# Mutating a minibinder against an Actinomycetes ABM domain-containing protein

The target, an ABM domain-containing protein from Actinomycetes: MSIEITVVFDVVPDRMDSVTAAFQELCDATREEEGALRFDAFRSEEHRDVVVLVEDWADQEAIDLHMKEPYVADFLARTEGSFVRPPYVHRLRALGA

The starting minibinder, 87 residues long: NMKKYRVVIVPAEGIFGEVIIGYYATIEEAFDDIKRELRDLGVDPDEVDYDLLEELAREGGGYYLVVDNDEYDEEERIFIHISEQKQ

The two are predicted to dock like this:
Amino acid sequence: MSIEITVVFDVVPDRMDSVTAAFQELCDATREEEGALRFDAFRSEEHRDVVVLVEDWADQEAIDLHMKEPYVADFLARTEGSFVRPPYVHRLRALGA
Amino acid sequence: NMKKYRVVIVPAEGIFGEVIIGYYATIEEAFDDIKRELRDLGVDPDEVDYDLLEELAREGGGYYLVVDNDEYDEEERIFIHISEQKQ
């Protein structure tokens, strides 16, 4: 059974352009991973300094392999100081499951 | 120039928990700070294979540290990335 995750990022207002570029590179690289079933970043229309990342992974091993990738460490380093607070991570189950 | 090594530590909680980032002039300084950060996370620094981390620093990439959580019979994963910075 796949693992569904959403992540909410509150971006420091004057950092949105650089954060957007960093997410574009992270998403492009991550989508090439066999175990990454979905990895898409969205900007909220109503809260324009919010980015939501929607992820779907084949299993936990896929996530662990992703975390080892240099471009993940690069993303984290490039975006240091760009978020108002640590991102809010939701590892999801269907309601009633 | 003066900071040749970057360390990125991702704690066990969630993919984007509170990330710890440091820059160091020497590998010895990087390792000393990794040990300090692991102690702050409640992890025995001697669990880490520093010879492997030194190899990874030249090549890039992640090293994971598996920590037992006896209360829930689970393994927690802490990821440590270390890399030489390019000039």

The site centered on a mostly helical stretch of the target, from Asp64 to Glu80, with Pro87 alongside. The binder laid its four-stranded sheet and adjoining loops across this mixture of charged and nonpolar side chains. All structures and effects on binding here were computed by a prediction model, not measured. Each step mutated the best design so far, called the parent.

## Step 1: V8L/I15V

Binder Val8, on the first strand, rested against target Ala73 and Leu76, while loop residue Ile15 had no steady partner. In silico, V8L/I15V lowered affinity, and the parent was kept. The variant could not be placed reliably on the target. Leucine may have been too long for the space at position 8, though the two mutations were not separated.

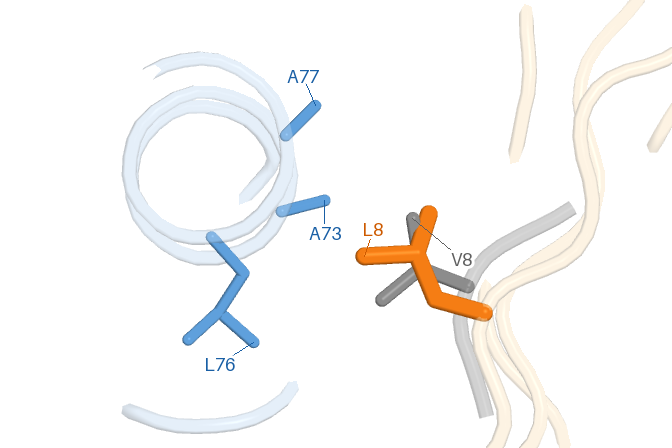
V8L beside target Ala73, Leu76 and Ala77, with the old side chain gray, the new one orange and target residues blue. Each close-up shows one of several predicted models, with close polar atoms joined by dashes; the description keeps to bonds found in a majority of the models.

## Step 2: R6N/I15Q

Binder Arg6, also on the first strand, formed a salt bridge with target Asp74 and lay against Ala73 and Ala77; Ile15 was unengaged. Predicted affinity following R6N/I15Q decreased relative to the parent. No dependable complex emerged. Asparagine is short and neutral, so losing the salt bridge was a plausible cause.

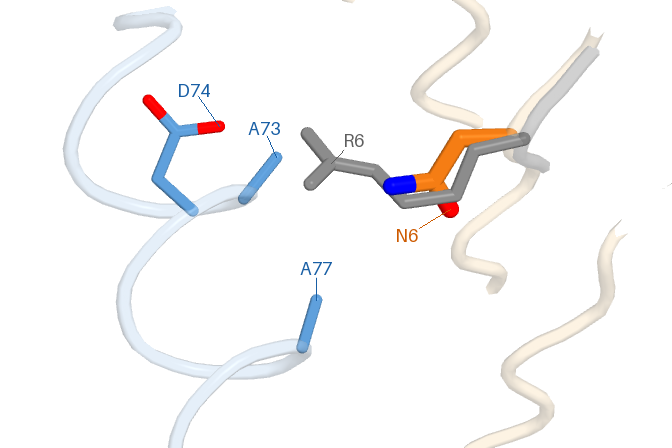
R6N overlaid on the parent's pose, near target Ala73, Asp74 and Ala77.

## Step 3: I15T/R77M

This step changed the binder's free Ile15 along with Arg77, which reached from the fourth strand to pair with target Asp64. With I15T/R77M, binding was predicted to be poorer. The binder's position became uncertain. Methionine retains much of arginine's length but none of its charge, which probably left Asp64 without a partner.

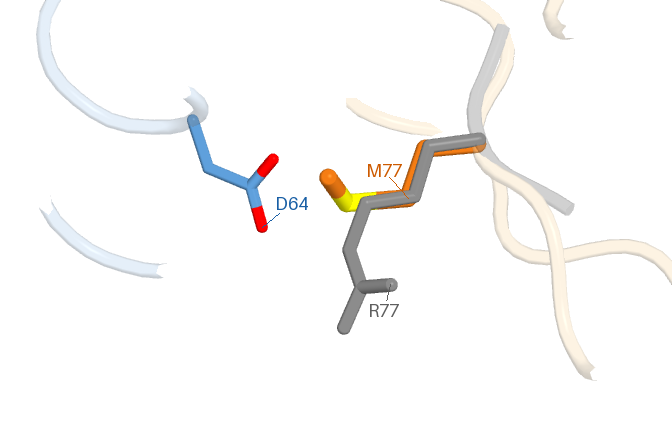
R77M superposed on the parent's pose, opposite target Asp64.

## Step 4: G62R/F79Y/H81F

Binder Gly62, in a loop, shared a backbone hydrogen bond with target Lys68. On the fourth strand, Phe79 covered target Met67 and Lys68, and His81 met target Ala73. In the calculation, the triple mutation reduced affinity. There was no trustworthy pose to inspect, but arginine could have strained the loop, or either new ring could have crowded the target.

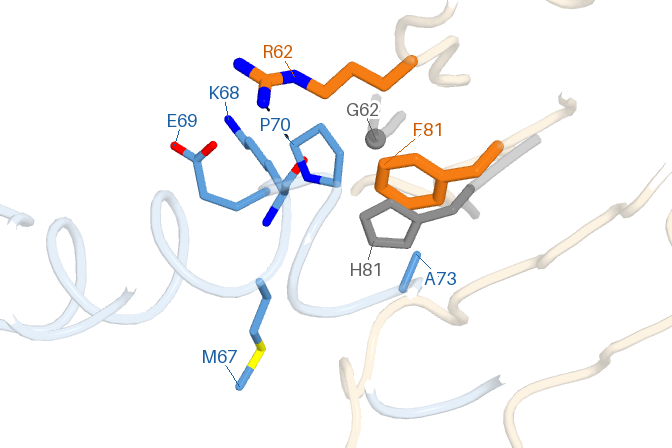
H81F and G62R with target Met67, Lys68, Glu69, Pro70 and Ala73.

## Step 5: V8F/F16V

Binder Val8 sat against target Ala73 and Leu76, and loop residue Phe16 leaned on target Pro87. Modelled affinity after V8F/F16V fell below the parent's. The docking was unresolved. As in step 1, position 8 had grown, which suggested limited room there, although both variants carried a second mutation.

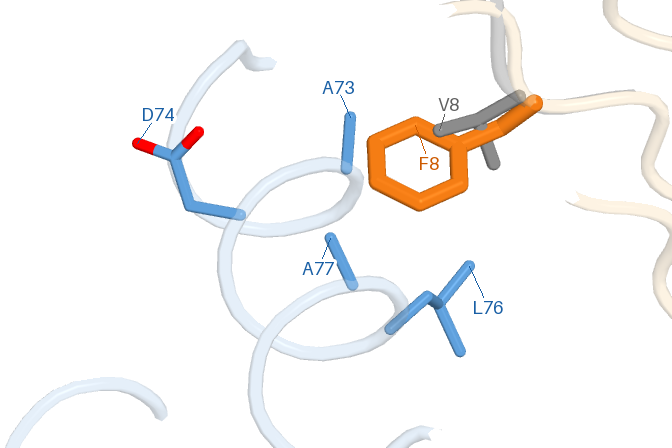
V8F laid onto the parent's pose, by target Ala73, Asp74, Leu76 and Ala77.

## Step 6: R6H/G62D

Binder Arg6 paired with target Asp74, and Gly62 held the backbone of target Lys68. With R6H/G62D, binding was expected to be weaker, so the starting design remained the parent. No clear binding mode appeared. A short, mostly neutral histidine would replace the salt bridge poorly, and aspartate may have restricted the loop.

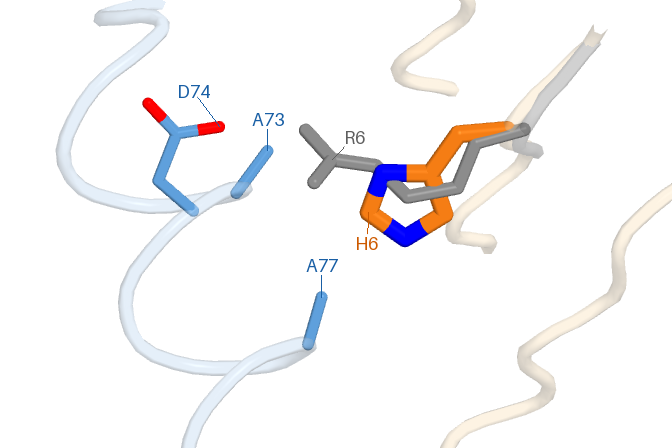
R6H overlaid on the parent's pose, with target Ala73, Asp74 and Ala77.

## Step 7: V10Y/G61K

Binder Val10, on the first strand, only grazed target Met67 and Leu76, as loop residue Gly61 did target Lys68 and Pro70. In silico, V10Y/G61K raised affinity greatly, and both mutations entered the new parent.

Tyr10 packed against Met67 and Leu76 and hydrogen-bonded to the Met67 backbone. Lys61 brushed target Lys68, Glu69 and Pro70, while binder Glu13 gained a salt bridge to target Arg91. Fuller packing, a positive charge near Glu69, or both could have explained the gain.

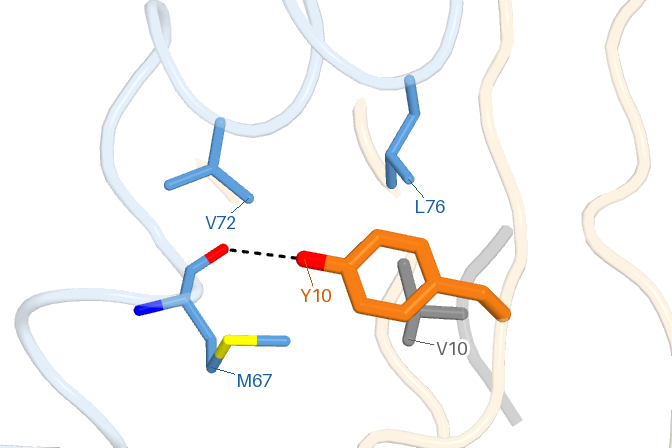
V10Y among target Met67, Val72 and Leu76.

## Step 8: R6K/G14Y/D33G

Binder Arg6 still bridged to target Asp74 and touched Ala77. Neither Gly14, in a binder loop, nor Asp33, in its first helix, made lasting contact. Computed affinity following the three mutations dropped sharply. The complex was no longer well defined. Lysine keeps the charge but may have lacked arginine's reach, and the other mutations could have disturbed the binder's own fold.

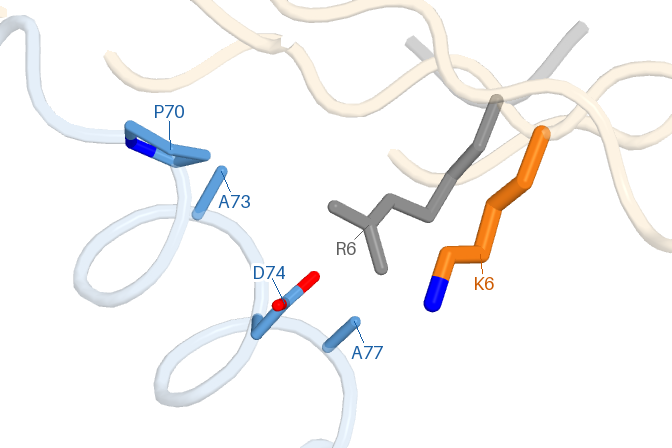
R6K near target Pro70, Ala73, Asp74 and Ala77.

## Step 9: F16A/Y64E

In this parent, binder Phe16 had no steady contact, while Tyr64, on the third strand, lay across target Asp64 and Lys68. With F16A/Y64E, binding was predicted to be comparable, and the parent stayed.

Binder Glu64 formed a salt bridge with Lys68 but sat near the like-charged Asp64, so attraction and repulsion may have cancelled. Ala16 skimmed target Pro87 and Val89, and Tyr10 picked up target Val72.

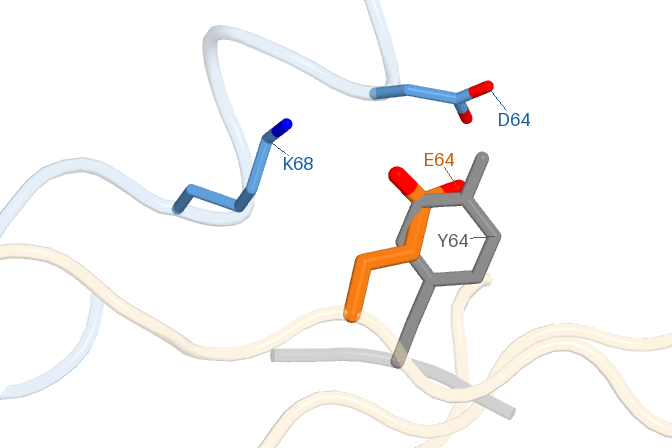
Binder mutation Y64E facing target Asp64 and Lys68.

## Step 10: Y10V/G62P/Y64L

Binder Tyr10 engaged target Met67 and Leu76, Gly62 bonded to the backbone of target Lys68, and Tyr64 covered target Asp64 and Lys68. In the prediction, these mutations lowered affinity substantially. No credible pose remained. Proline was a reasonable suspect, since it has no amide hydrogen and cannot adopt many of glycine's conformations, but it was not tested alone.

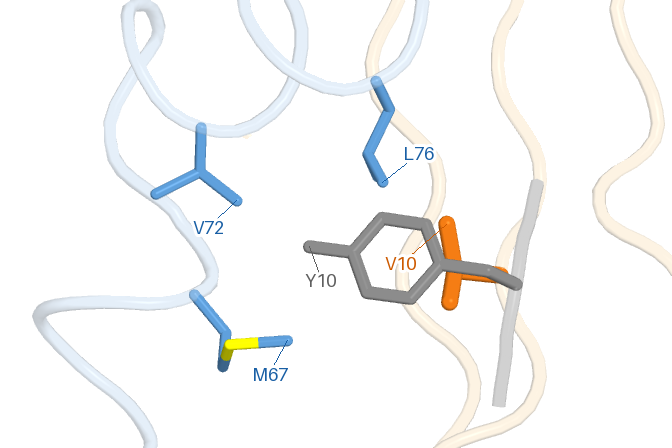
Y10V superposed on the parent's pose, beside target Met67, Val72 and Leu76.

## Step 11: R6K/Y10V

Binder Arg6 supplied the salt bridge to target Asp74, and Tyr10 a hydrogen bond to the backbone of target Met67. Predicted affinity after R6K/Y10V decreased steeply against the parent. The variant found no settled position. It shared R6K with step 8, hinting that positive charge alone was insufficient there, though removing the tyrosine could also have contributed.

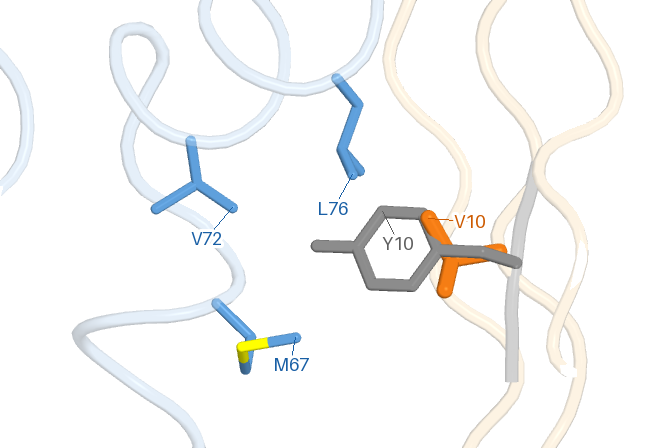
Y10V laid onto the parent's pose, with target Met67, Val72 and Leu76.

## Step 12: Y10V/F16A/Y64E

Binder Tyr10 lay on target Met67 and Leu76, Phe16 was unengaged, and Tyr64 rested on target Asp64 and Lys68. With all three mutated, binding was predicted to be far better, and this variant became the parent.

Val10 kept contact with Met67, Ala16 met target Val89, and Glu64 paired with Lys68, still close to Asp64. Binder Ile15 now settled onto target Phe9, Pro87 and Val89, while the bridge from Glu13 to target Arg91 disappeared. Only Y10V distinguished this variant from step 9, so valine was favored in this background. Perhaps smaller residues at both 10 and 16 let the loop seat Ile15.

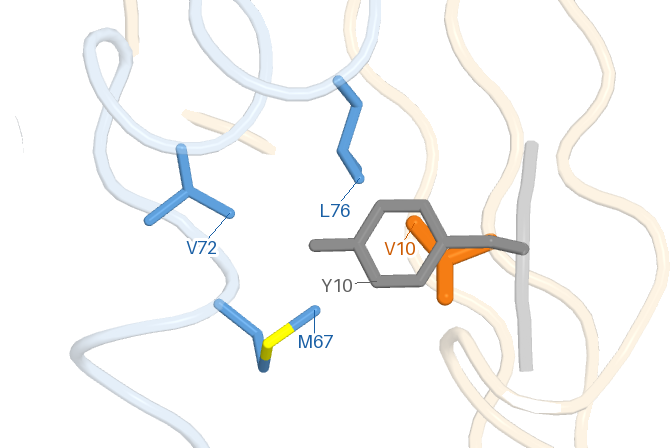
Y10V next to target Met67, Val72 and Leu76.

## Step 13: R6M/F79Y

Binder Arg6 contacted target Asp74 and Ala77, and Phe79 lay over target Asp64, Met67 and Lys68. In silico, R6M/F79Y lowered affinity and was not kept. Met6 retained the Ala77 contact but lost the salt bridge, whereas Tyr79 preserved the ring's packing and added a hydrogen bond to Asp64. The lost charge pair probably outweighed that new bond.

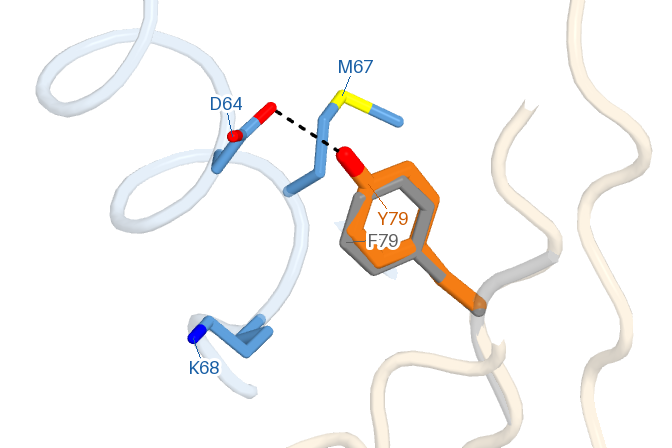
F79Y against target Asp64, Met67 and Lys68.

## Step 14: I15N/G62P

Binder Ile15 occupied the patch formed by target Phe9, Pro87 and Val89, and Gly62 maintained its backbone bond to target Lys68. Modelled affinity following I15N/G62P fell far below the parent's. No reliable contacts could be read. Polar asparagine would suit that hydrophobic patch poorly, and proline may again have distorted the loop at 62.

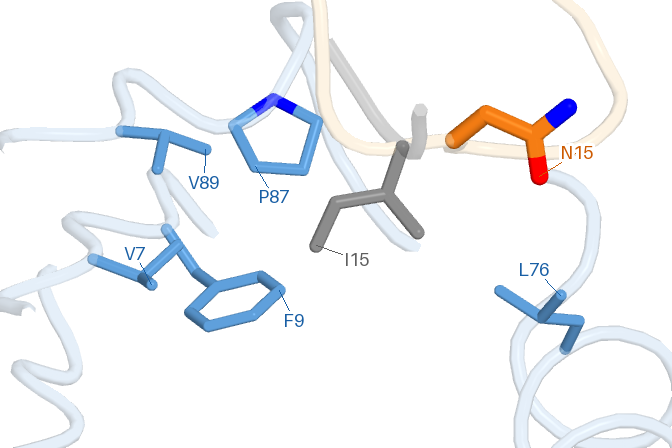
I15N with target Val7, Phe9, Leu76, Pro87 and Val89.

## Step 15: A16G/R77T

Binder Ala16 touched target Val89, and Arg77 both packed and paired with target Asp64. With A16G/R77T, binding was expected to be much poorer. The binder's placement was doubtful. Threonine cannot supply the salt bridge, echoing step 3, while glycine would remove a methyl contact and might loosen the loop carrying Ile15.

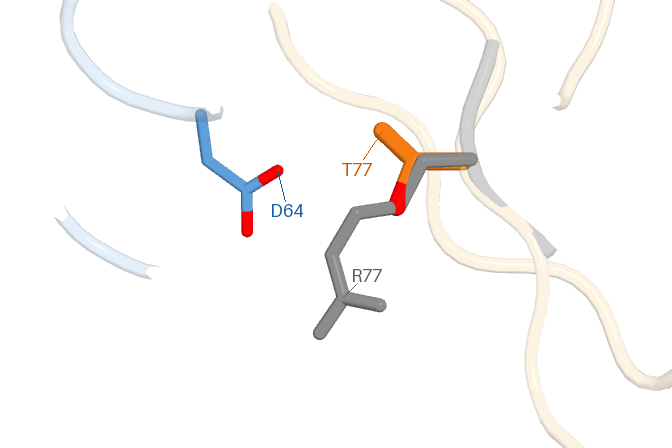
R77T overlaid on the parent's pose, near target Asp64.

## Step 16: R6K/H81Q

Binder Arg6 held target Asp74, while His81 hydrogen-bonded to the backbone of target Met67 and lay against Lys68 and Ala73. In the calculation, R6K/H81Q cut affinity severely, and the parent stood. No convincing complex formed. Lysine was again a possible cause, and flexible glutamine may have failed to reproduce the packing of the histidine ring.

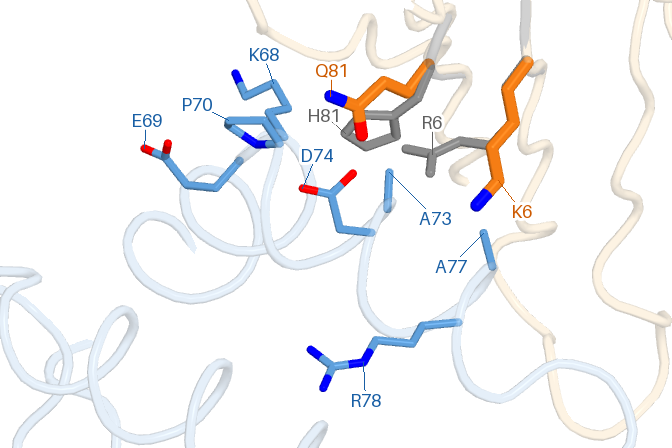
H81Q and R6K superposed on the parent's pose, with target residues including Lys68, Ala73, Asp74 and Ala77.

## The best design: F16A/G61K/Y64E

The best design came from step 12: NMKKYRVVIVPAEGIAGEVIIGYYATIEEAFDDIKRELRDLGVDPDEVDYDLLEELAREGKGYELVVDNDEYDEEERIFIHISEQKQ

Its predicted binding was far better than the start's, with a well-defined interface. Position 10 had returned to valine, leaving F16A, G61K and Y64E as the net mutations, and binder Lys61 now formed a salt bridge with target Glu69.

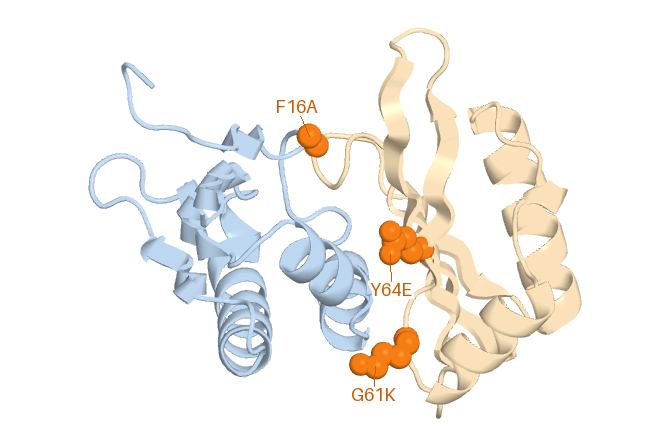
The final complex, with the target pale blue, the binder pale orange and side chains that differ from the start as orange spheres.

## What this target wants from a binder

The predictions favored a nonpolar center flanked by complementary charges. Binder Arg6, Lys61 and Arg77 met target Asp74, Glu69 and Asp64, respectively, and binder Glu64 met target Lys68. Between them, binder valines at 8, 10 and 19 covered target Met67, Ala73 and Leu76, helped by the rings of Phe79 and His81. Binder Gly62 and His81 bonded to the target backbone. At the edges, binder Ile21 lay against target Glu80, and hydrophobic Ile15, with a small Ala16 beside it, covered target Phe9, Pro87 and Val89.

The predictions disfavored variants that replaced either arginine (even with lysine at 6), enlarged Val8, substituted Gly62, Phe79 or His81, made position 15 polar or put glycine at 16. These mutations always came with others, so their individual costs remain inferences. Position 10 is best chosen together with its surroundings: tyrosine was part of one large predicted gain, yet valine was preferred once Ala16 and Glu64 were present.